Researcher: The target is a YtkA-like domain-containing protein from Bdellovibrionales.

Target sequence: MFKKIICATILFATLNAFAHEGHDQTPGSLKANHGGTVKAGKEFNLEYVVSGNELKLYPASHEGSDLLATEVKISGTGKLPKGKAESLKIELKNGIYTAPIDFKSGYRIEVIATTEYKGKKDSFKFQVEK

Starting nanobody sequence: QLQLVESGGGLVQAGGSMRLSCAASRNLDFDLMGWHRQAPGKQRELVAKISGGETYIADSVKGRFTISRDNTKNTVYLQMNSLKVEDTAVYYCAAYSASLQEFYWGQGTQVTVSS

The two are predicted to dock like this:
């Protein structure tokens, strides 16, 4: 039997409500619970949110439910376009992994978040822009 | 646009067997394929997954369900034996690509186990 891929729907909340336009789920789209960008990993997904010079990381199940941050160990590096990768100061603050981001004279940092969940290691690579 | 297409669902008596199949519409190098299910009034849950020849089977179905993947790596199967009424659910195929960092869902196939 032929079936269409997942039609993830956020519908029509237009009023500056976000839903109408922003939730046309295509295959491979992942739902963000915190207004950020979601990257899929092997055992779980990672949502990242950038606000000013601060990065917040929210692990979530593949089914879309937030995981407790204490279930996932997270460390990482940030790399400016022409720089070397340097450790990010990722700390658990009020149950949320938070790191300051220093763009220096640039506008973009490549982040590699290295994770361990239930004894399994993974990595998530993404760009953070000012 | 990638599609995951499930087949093989339907009605079966308790104690019976059923095999689900899921094929991807494109041949991508999926690092993982698997099956989830959602029973009425319940949250979607992982049932089984396969990655690089390693398998995981949820405790609730261990010993009754097995998962396998074909040589092309774009089709995954769920063999369900000794079915119970509690196995009644919509079963969803899932696939993960590490290179794209994307997780894909199928549209689901109904499995109904009658007593």
């Amino acid at each position: 039997m032929f079936k269409k891929i997942i039609c993830a729907t956020i519908l029509f909340a237009t009023l500056n409500a976000f839903a109408h336009e922003g939730h046309d789920q295509t295959p491979g789209s992942l739902k963000a619970n915190h207004g950020g960008t979601v990257k899929a990993g092997k055992e779980f997904n990672l949502e990242y949110v950038v606000s000013g010079n601060e990065l917040k990381l929210y692990p979530a199940s593949h089914e879309g439910s937030d995981l407790l941050a204490t279930e996932v160990k997270i460390s990482g590096t940030g790399k400016l376009p022409k720089g070397k990768a340097e450790s990010l100061k990722i700390e658990l603050k009020n149950g949320i992994y938070t790191a300051p981001i220093d763009f220096k004279s640039g506008y973009r940092i490549e982040v590699i978040a290295t994770t361990e969940y239930k004894g399994k290691k993974d990595s998530f690579k993404f760009q953070v822009e000012k | 646009q990638l599609q995951l297409v499930e087949s093989g669902g339907g009605l079966v008596q308790a104690g019976g067997s059923m095999r689900l199949s899921c094929a991807a519409s494109r041949n991508l190098d999926f690092d993982l394929m698997g099956w989830h299910r959602q029973a009425p009034g319940k949250q979607r849950e992982l049932v089984a997954k396969i990655s690089g020849g390693e398998t995981y089977i949820a405790d609730s179905v261990k010993g009754r369900f097995t998962i396998s993947r074909d040589n092309t790596k774009n089709t995954v199967y769920l063999q369900m034996n000794s079915l119970k009424v509690e196995d009644t659910a919509v079963y969803y195929c899932a696939a993960y690509s590490a290179s794209l960092q994307e997780f894909y869902w199928g549209q689901g196939t109904q499995v109904t186990v009658s007593s």

Modeller: All structures and binding outcomes here are computed predictions, with no experimental measurement behind them.

Researcher: The binder's Tyr104, in the CDR3 loop, rests against the target's Pro27 and Gly28. What happens to binding if we mutate tyrosine 104 to leucine?

Modeller: Predicted binding gets much weaker, and the variant has no reliable pose. A flat ring probably suits this proline and glycine surface better than a branched side chain does.

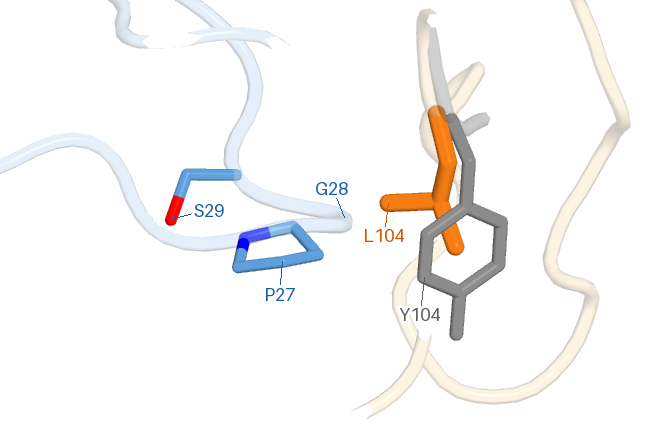
Tyrosine 104 to leucine is overlaid on the baseline pose, with the old side chain gray, the new one orange, and target Pro27, Gly28 and Ser29 blue. These views use one predicted model apiece and draw its polar contacts as dashes; only those that persist from model to model count as bonds in the text.

Researcher: Gln101 in CDR3 touches target Lys39, shares a backbone-to-backbone hydrogen bond with target Ala40, and hydrogen-bonds to the backbone of target Lys125. Is the glutamine 101 to phenylalanine variant predicted to be the better binder?

Modeller: No, it is predicted to be far worse, and it cannot be placed with confidence. Phenylalanine has no amide, so it would presumably lose the bond to the target's Lys125 backbone.

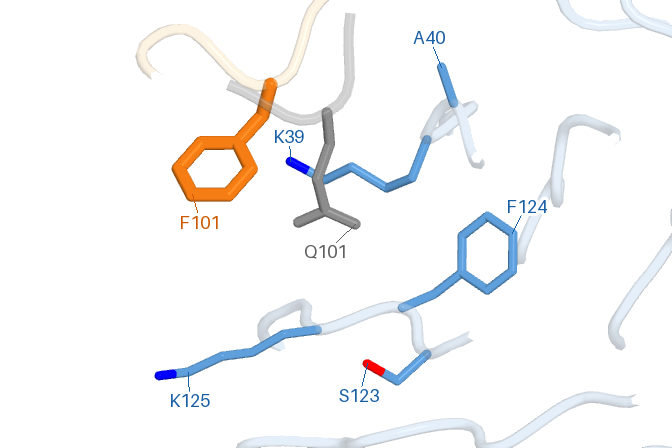
Glutamine 101 to phenylalanine is overlaid near target Lys39, Ala40 and Lys125.

Researcher: Tyr96, also in CDR3, lies against target Ala40, Gly41 and Lys42. Is tyrosine 96 to valine bad news for binding?

Modeller: Yes, predicted binding suffers, and the docking becomes uncertain. Valine is likely too short to cover the stretch that the ring spans.

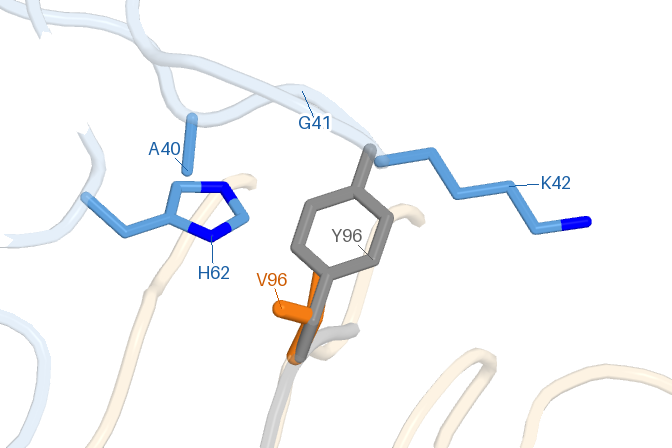
Tyrosine 96 to valine is superimposed beside target Ala40, Gly41, Lys42 and His62.

Researcher: Take tyrosine 104 to threonine, replacing the ring on target Pro27 and Gly28. Is that better, worse or the same as the baseline, our best design so far?

Modeller: Far worse in the prediction, with no dependable pose. Threonine offers a hydroxyl and leucine a hydrophobic surface, but neither stands in for tyrosine, which suggests that the ring matters.

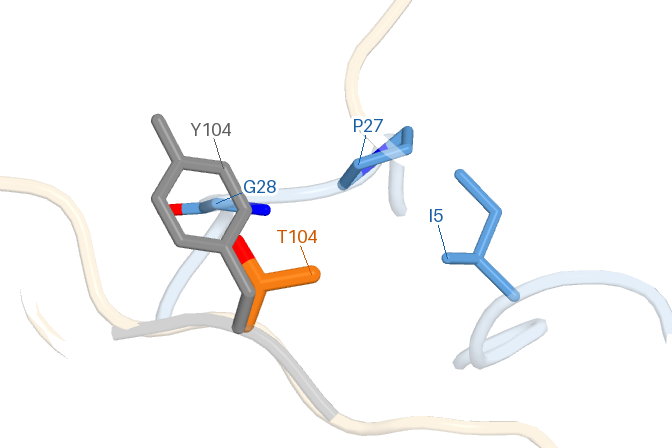
Tyrosine 104 to threonine is overlaid near target Ile5, Pro27 and Gly28.

Researcher: True or false: glutamine 101 to tryptophan, at the contact with target Lys39, Ala40 and Lys125, strengthens binding.

Modeller: False; modelled binding gets much weaker, and no convincing complex emerges. Tryptophan can donate a hydrogen bond, but its bulky, rigid rings probably cannot put the donor where glutamine does.

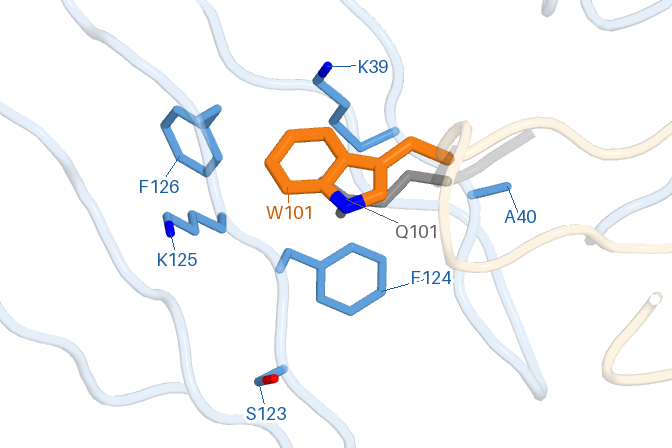
Glutamine 101 to tryptophan is superimposed beside target Lys39, Ala40 and Ser123 through Phe126.

Researcher: Binder Gln101 contacts two target lysines, Lys39 and Lys125. What happens if we go with glutamine 101 to aspartate?

Modeller: Predicted binding drops sharply, leaving the pose unresolved. Despite its complementary charge, aspartate is shorter and cannot donate a side-chain hydrogen bond, which may be what the target backbone needs here.

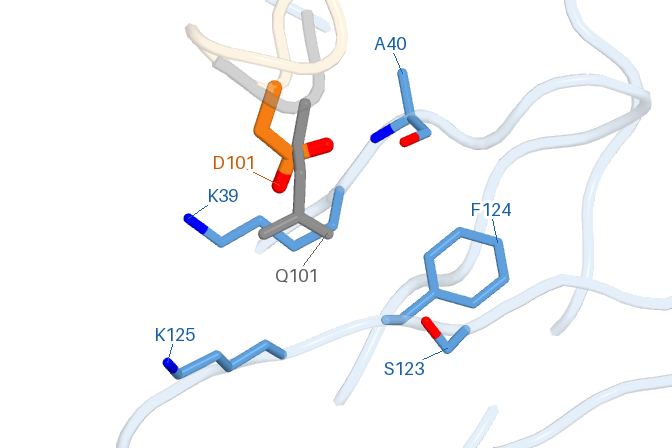
Glutamine 101 to aspartate is overlaid near target Lys39, Ala40 and Lys125.

Researcher: Back at the ring covering target Ala40 through Lys42, is tyrosine 96 to glutamine predicted to give a better binder?

Modeller: No, a far worse one, with no trustworthy placement. Glutamine reaches farther than valine, but a flexible, polar side chain seems a poor replacement for a broad aromatic face.

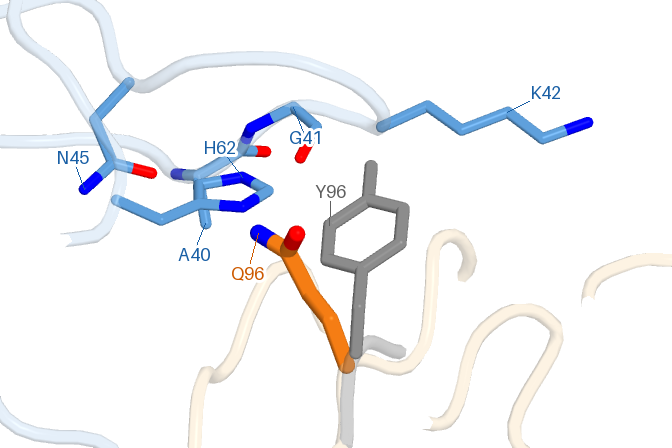
Tyrosine 96 to glutamine is superimposed among target Ala40, Gly41, Lys42, Asn45 and His62.

Researcher: Is tyrosine 96 to asparagine, against those same target residues, Ala40 through Lys42, bad news?

Modeller: Yes, computed binding suffers badly, and the pose is in doubt. This shorter amide likely covers little of the surface and is costly to bury without hydrogen-bond partners.

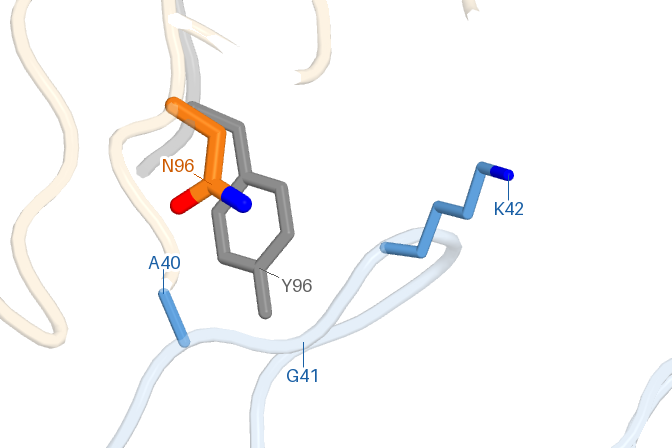
Tyrosine 96 to asparagine is overlaid beside target Ala40, Gly41 and Lys42.

Researcher: Tyrosine 96 to glutamate puts an acid where the ring touches target Lys42. Is that better, worse or the same as the baseline?

Modeller: It is predicted to be far worse, with no reliable docking. Any attraction to the lysine apparently fails to repay the lost packing. The starting design remains the baseline.

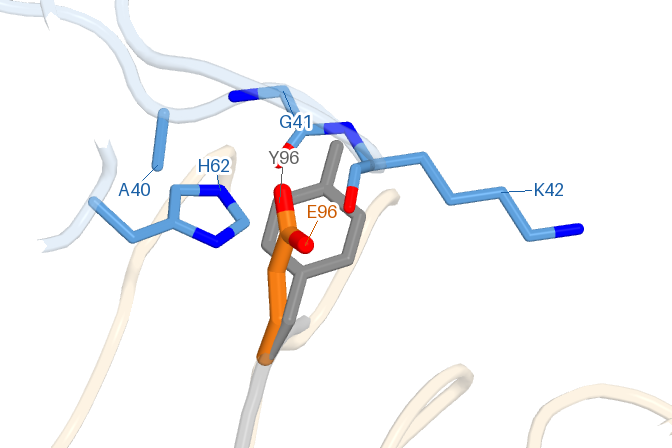
Tyrosine 96 to glutamate is superimposed near target Ala40, Gly41, Lys42 and His62.

Researcher: Phe103 in CDR3 sits against target His62. True or false: phenylalanine 103 to tyrosine strengthens binding.

Modeller: True, predicted binding improves greatly, and this variant becomes the baseline. Binder Tyr103 still meets target His62, and the pose shifts. Keeping the ring while adding a hydroxyl may suit a partly polar site, but no new hydrogen bond appears for that hydroxyl, so its contacts do not explain the size of the gain.

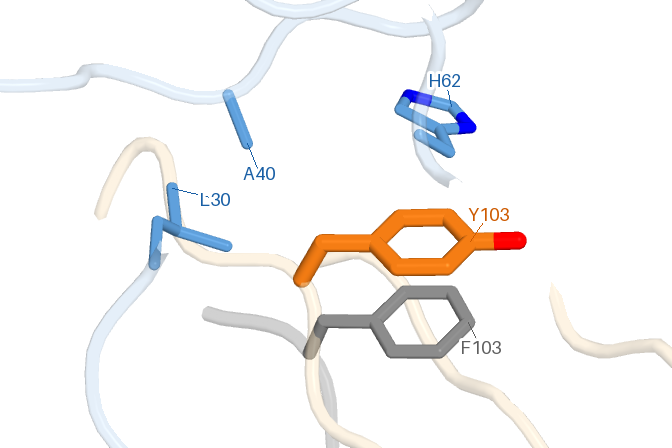
Phenylalanine 103 to tyrosine is shown with target Leu30, Ala40 and His62.

Researcher: Gly52, in the binder's CDR2, has no consistent contact with the target. What happens with glycine 52 to aspartate?

Modeller: Predicted binding improves, so Asp52 joins Tyr103 in the baseline. The aspartate makes no lasting target contact either. The pose shifts, and binder Ser51 loses its hydrogen bond to target Lys42. The contacts leave the gain unexplained, though replacing glycine might restrain the loop, or the charge might act at a distance.

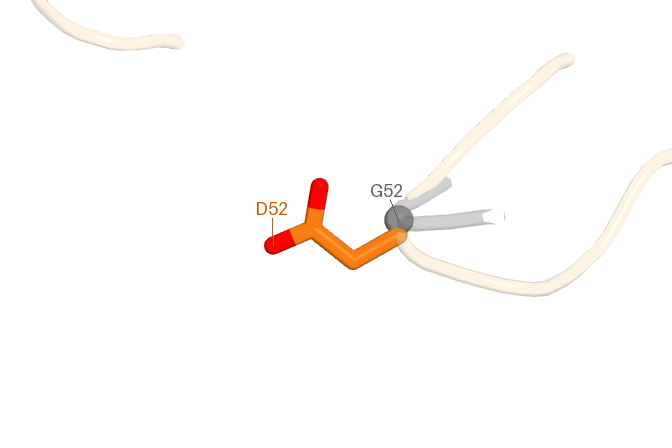
Glycine 52 to aspartate is shown with the previous binder laid onto the new pose and no target residue close enough to draw.

Researcher: In this baseline, Gln101 packs against target Lys39 and Lys125 and keeps its bonds to the target backbone at Ala40 and Lys125. Is glutamine 101 to aspartate predicted to give the better binder here?

Modeller: No, it is again predicted to be far worse, without a credible pose. The apparent need for glutamine's reach and amide persists with Asp52 and Tyr103 in the binder.

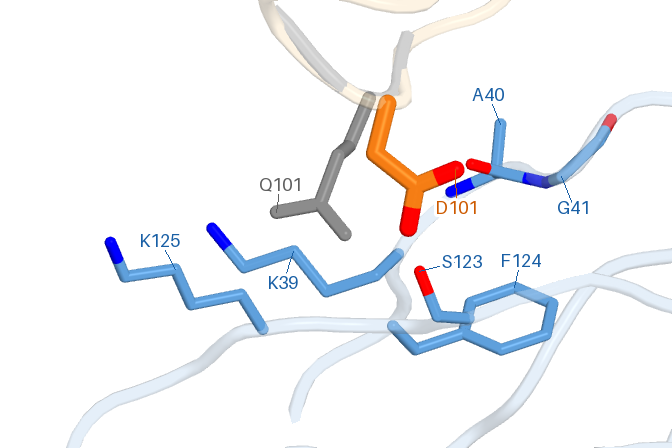
Glutamine 101 to aspartate is overlaid near target Lys39, Ala40, Gly41 and Lys125.

Researcher: Binder Tyr103 leans on target His62. Is tyrosine 103 to threonine bad news for binding?

Modeller: Yes, expected binding falls steeply, and the binder's placement becomes unclear. A hydroxyl on a short side chain seems insufficient without the ring.

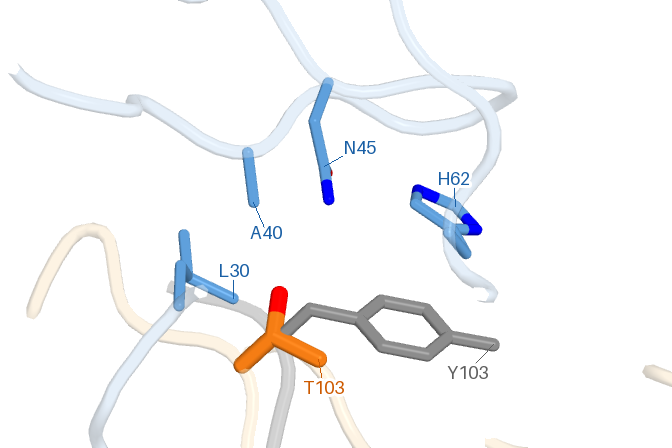
Tyrosine 103 to threonine is superimposed beside target Leu30, Ala40, Asn45 and His62.

Researcher: At that same contact with target His62, is tyrosine 103 to leucine better, worse or the same as the baseline?

Modeller: Far worse, as modelled. Binder Leu103 still touches target His62, but the pose shifts and the backbone hydrogen bond between the binder's framework Leu46 and target Glu63 is lost. The ring may help hold the binder in an orientation that supports neighbouring contacts.

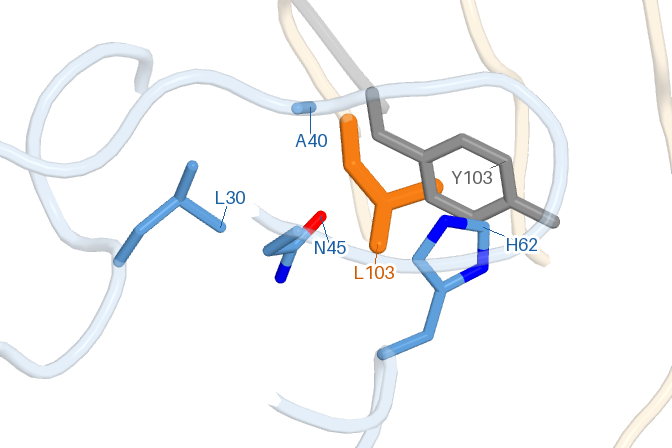
Tyrosine 103 to leucine is shown with target Leu30, Ala40, Asn45 and His62.

Researcher: True or false: glutamine 101 to serine, changing the residue that links target Lys39, Ala40 and Lys125, strengthens binding.

Modeller: False; predicted binding gets much weaker, with no pose to rely on. Serine can form hydrogen bonds, but it is probably too short to reach the target's Lys125 backbone or pack along the lysines.

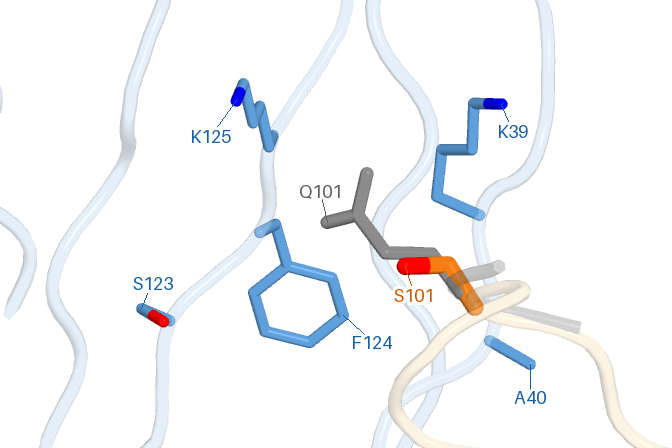
Glutamine 101 to serine is shown with target Lys39, Ala40 and Ser123 through Lys125.

Researcher: What happens if we mutate tyrosine 96 to threonine, where the ring still covers target Ala40, Gly41 and Lys42?

Modeller: Computed binding weakens greatly, and the docking is uncertain. Like the other replacements here, threonine probably cannot reproduce the ring's broad contact. The baseline stays as it is.

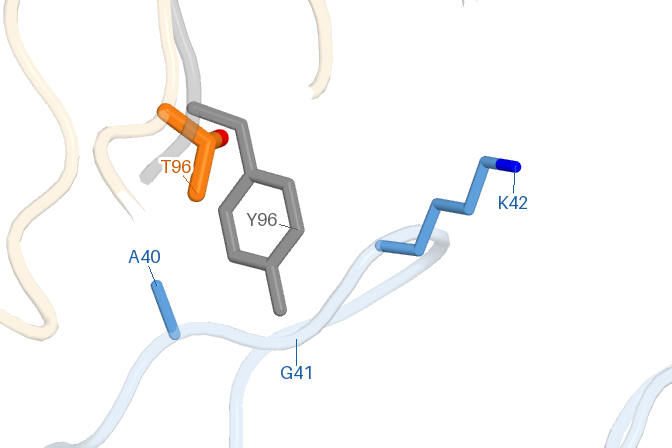
Tyrosine 96 to threonine is overlaid beside target Ala40, Gly41 and Lys42.

Researcher: Which design ranks best overall?

Modeller: The variant carrying phenylalanine 103 to tyrosine and glycine 52 to aspartate. It is predicted to bind far better than the start, and its interface is modelled with confidence.

Final sequence: QLQLVESGGGLVQAGGSMRLSCAASRNLDFDLMGWHRQAPGKQRELVAKISDGETYIADSVKGRFTISRDNTKNTVYLQMNSLKVEDTAVYYCAAYSASLQEYYWGQGTQVTVSS

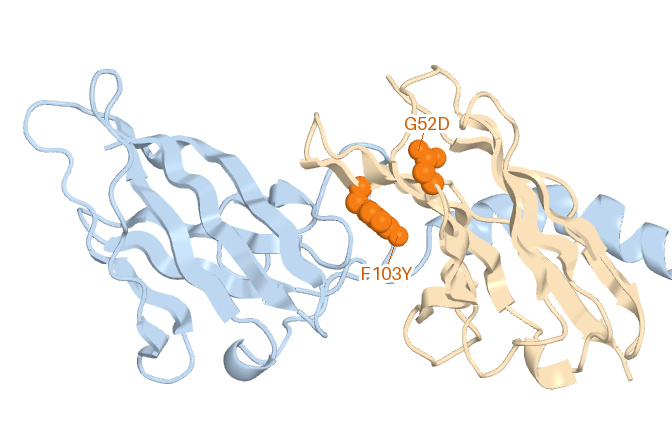
The whole final complex shows the target in pale blue and the binder in pale orange, with binder Asp52 and Tyr103 as orange spheres.

Researcher: What does this target want from a binder?

Modeller: The predictions favor three tyrosines in CDR3: Tyr96 across target Ala40 through Lys42, Tyr103 against target His62, and Tyr104 on target Gly28. At binder position 101 they favor glutamine, whose length and amide seem suited to reaching the target's Lys125 backbone while its own backbone pairs with target Ala40. In CDR2 they prefer aspartate to glycine at position 52, even without a steady contact.

Around that core, binder Lys49 forms a salt bridge with target Glu43, binder Leu32 touches target Lys42, and the binder's framework His36, Arg44 and Leu46 gather around target Glu63. No variant changes these binder residues, so their importance is untested.

The predictions argue against trading the three rings for the aliphatic or polar side chains tried, and against bulky aromatics or short side chains at position 101. They also disfavor placing an acid at binder position 96 or 101 simply because a target lysine is nearby.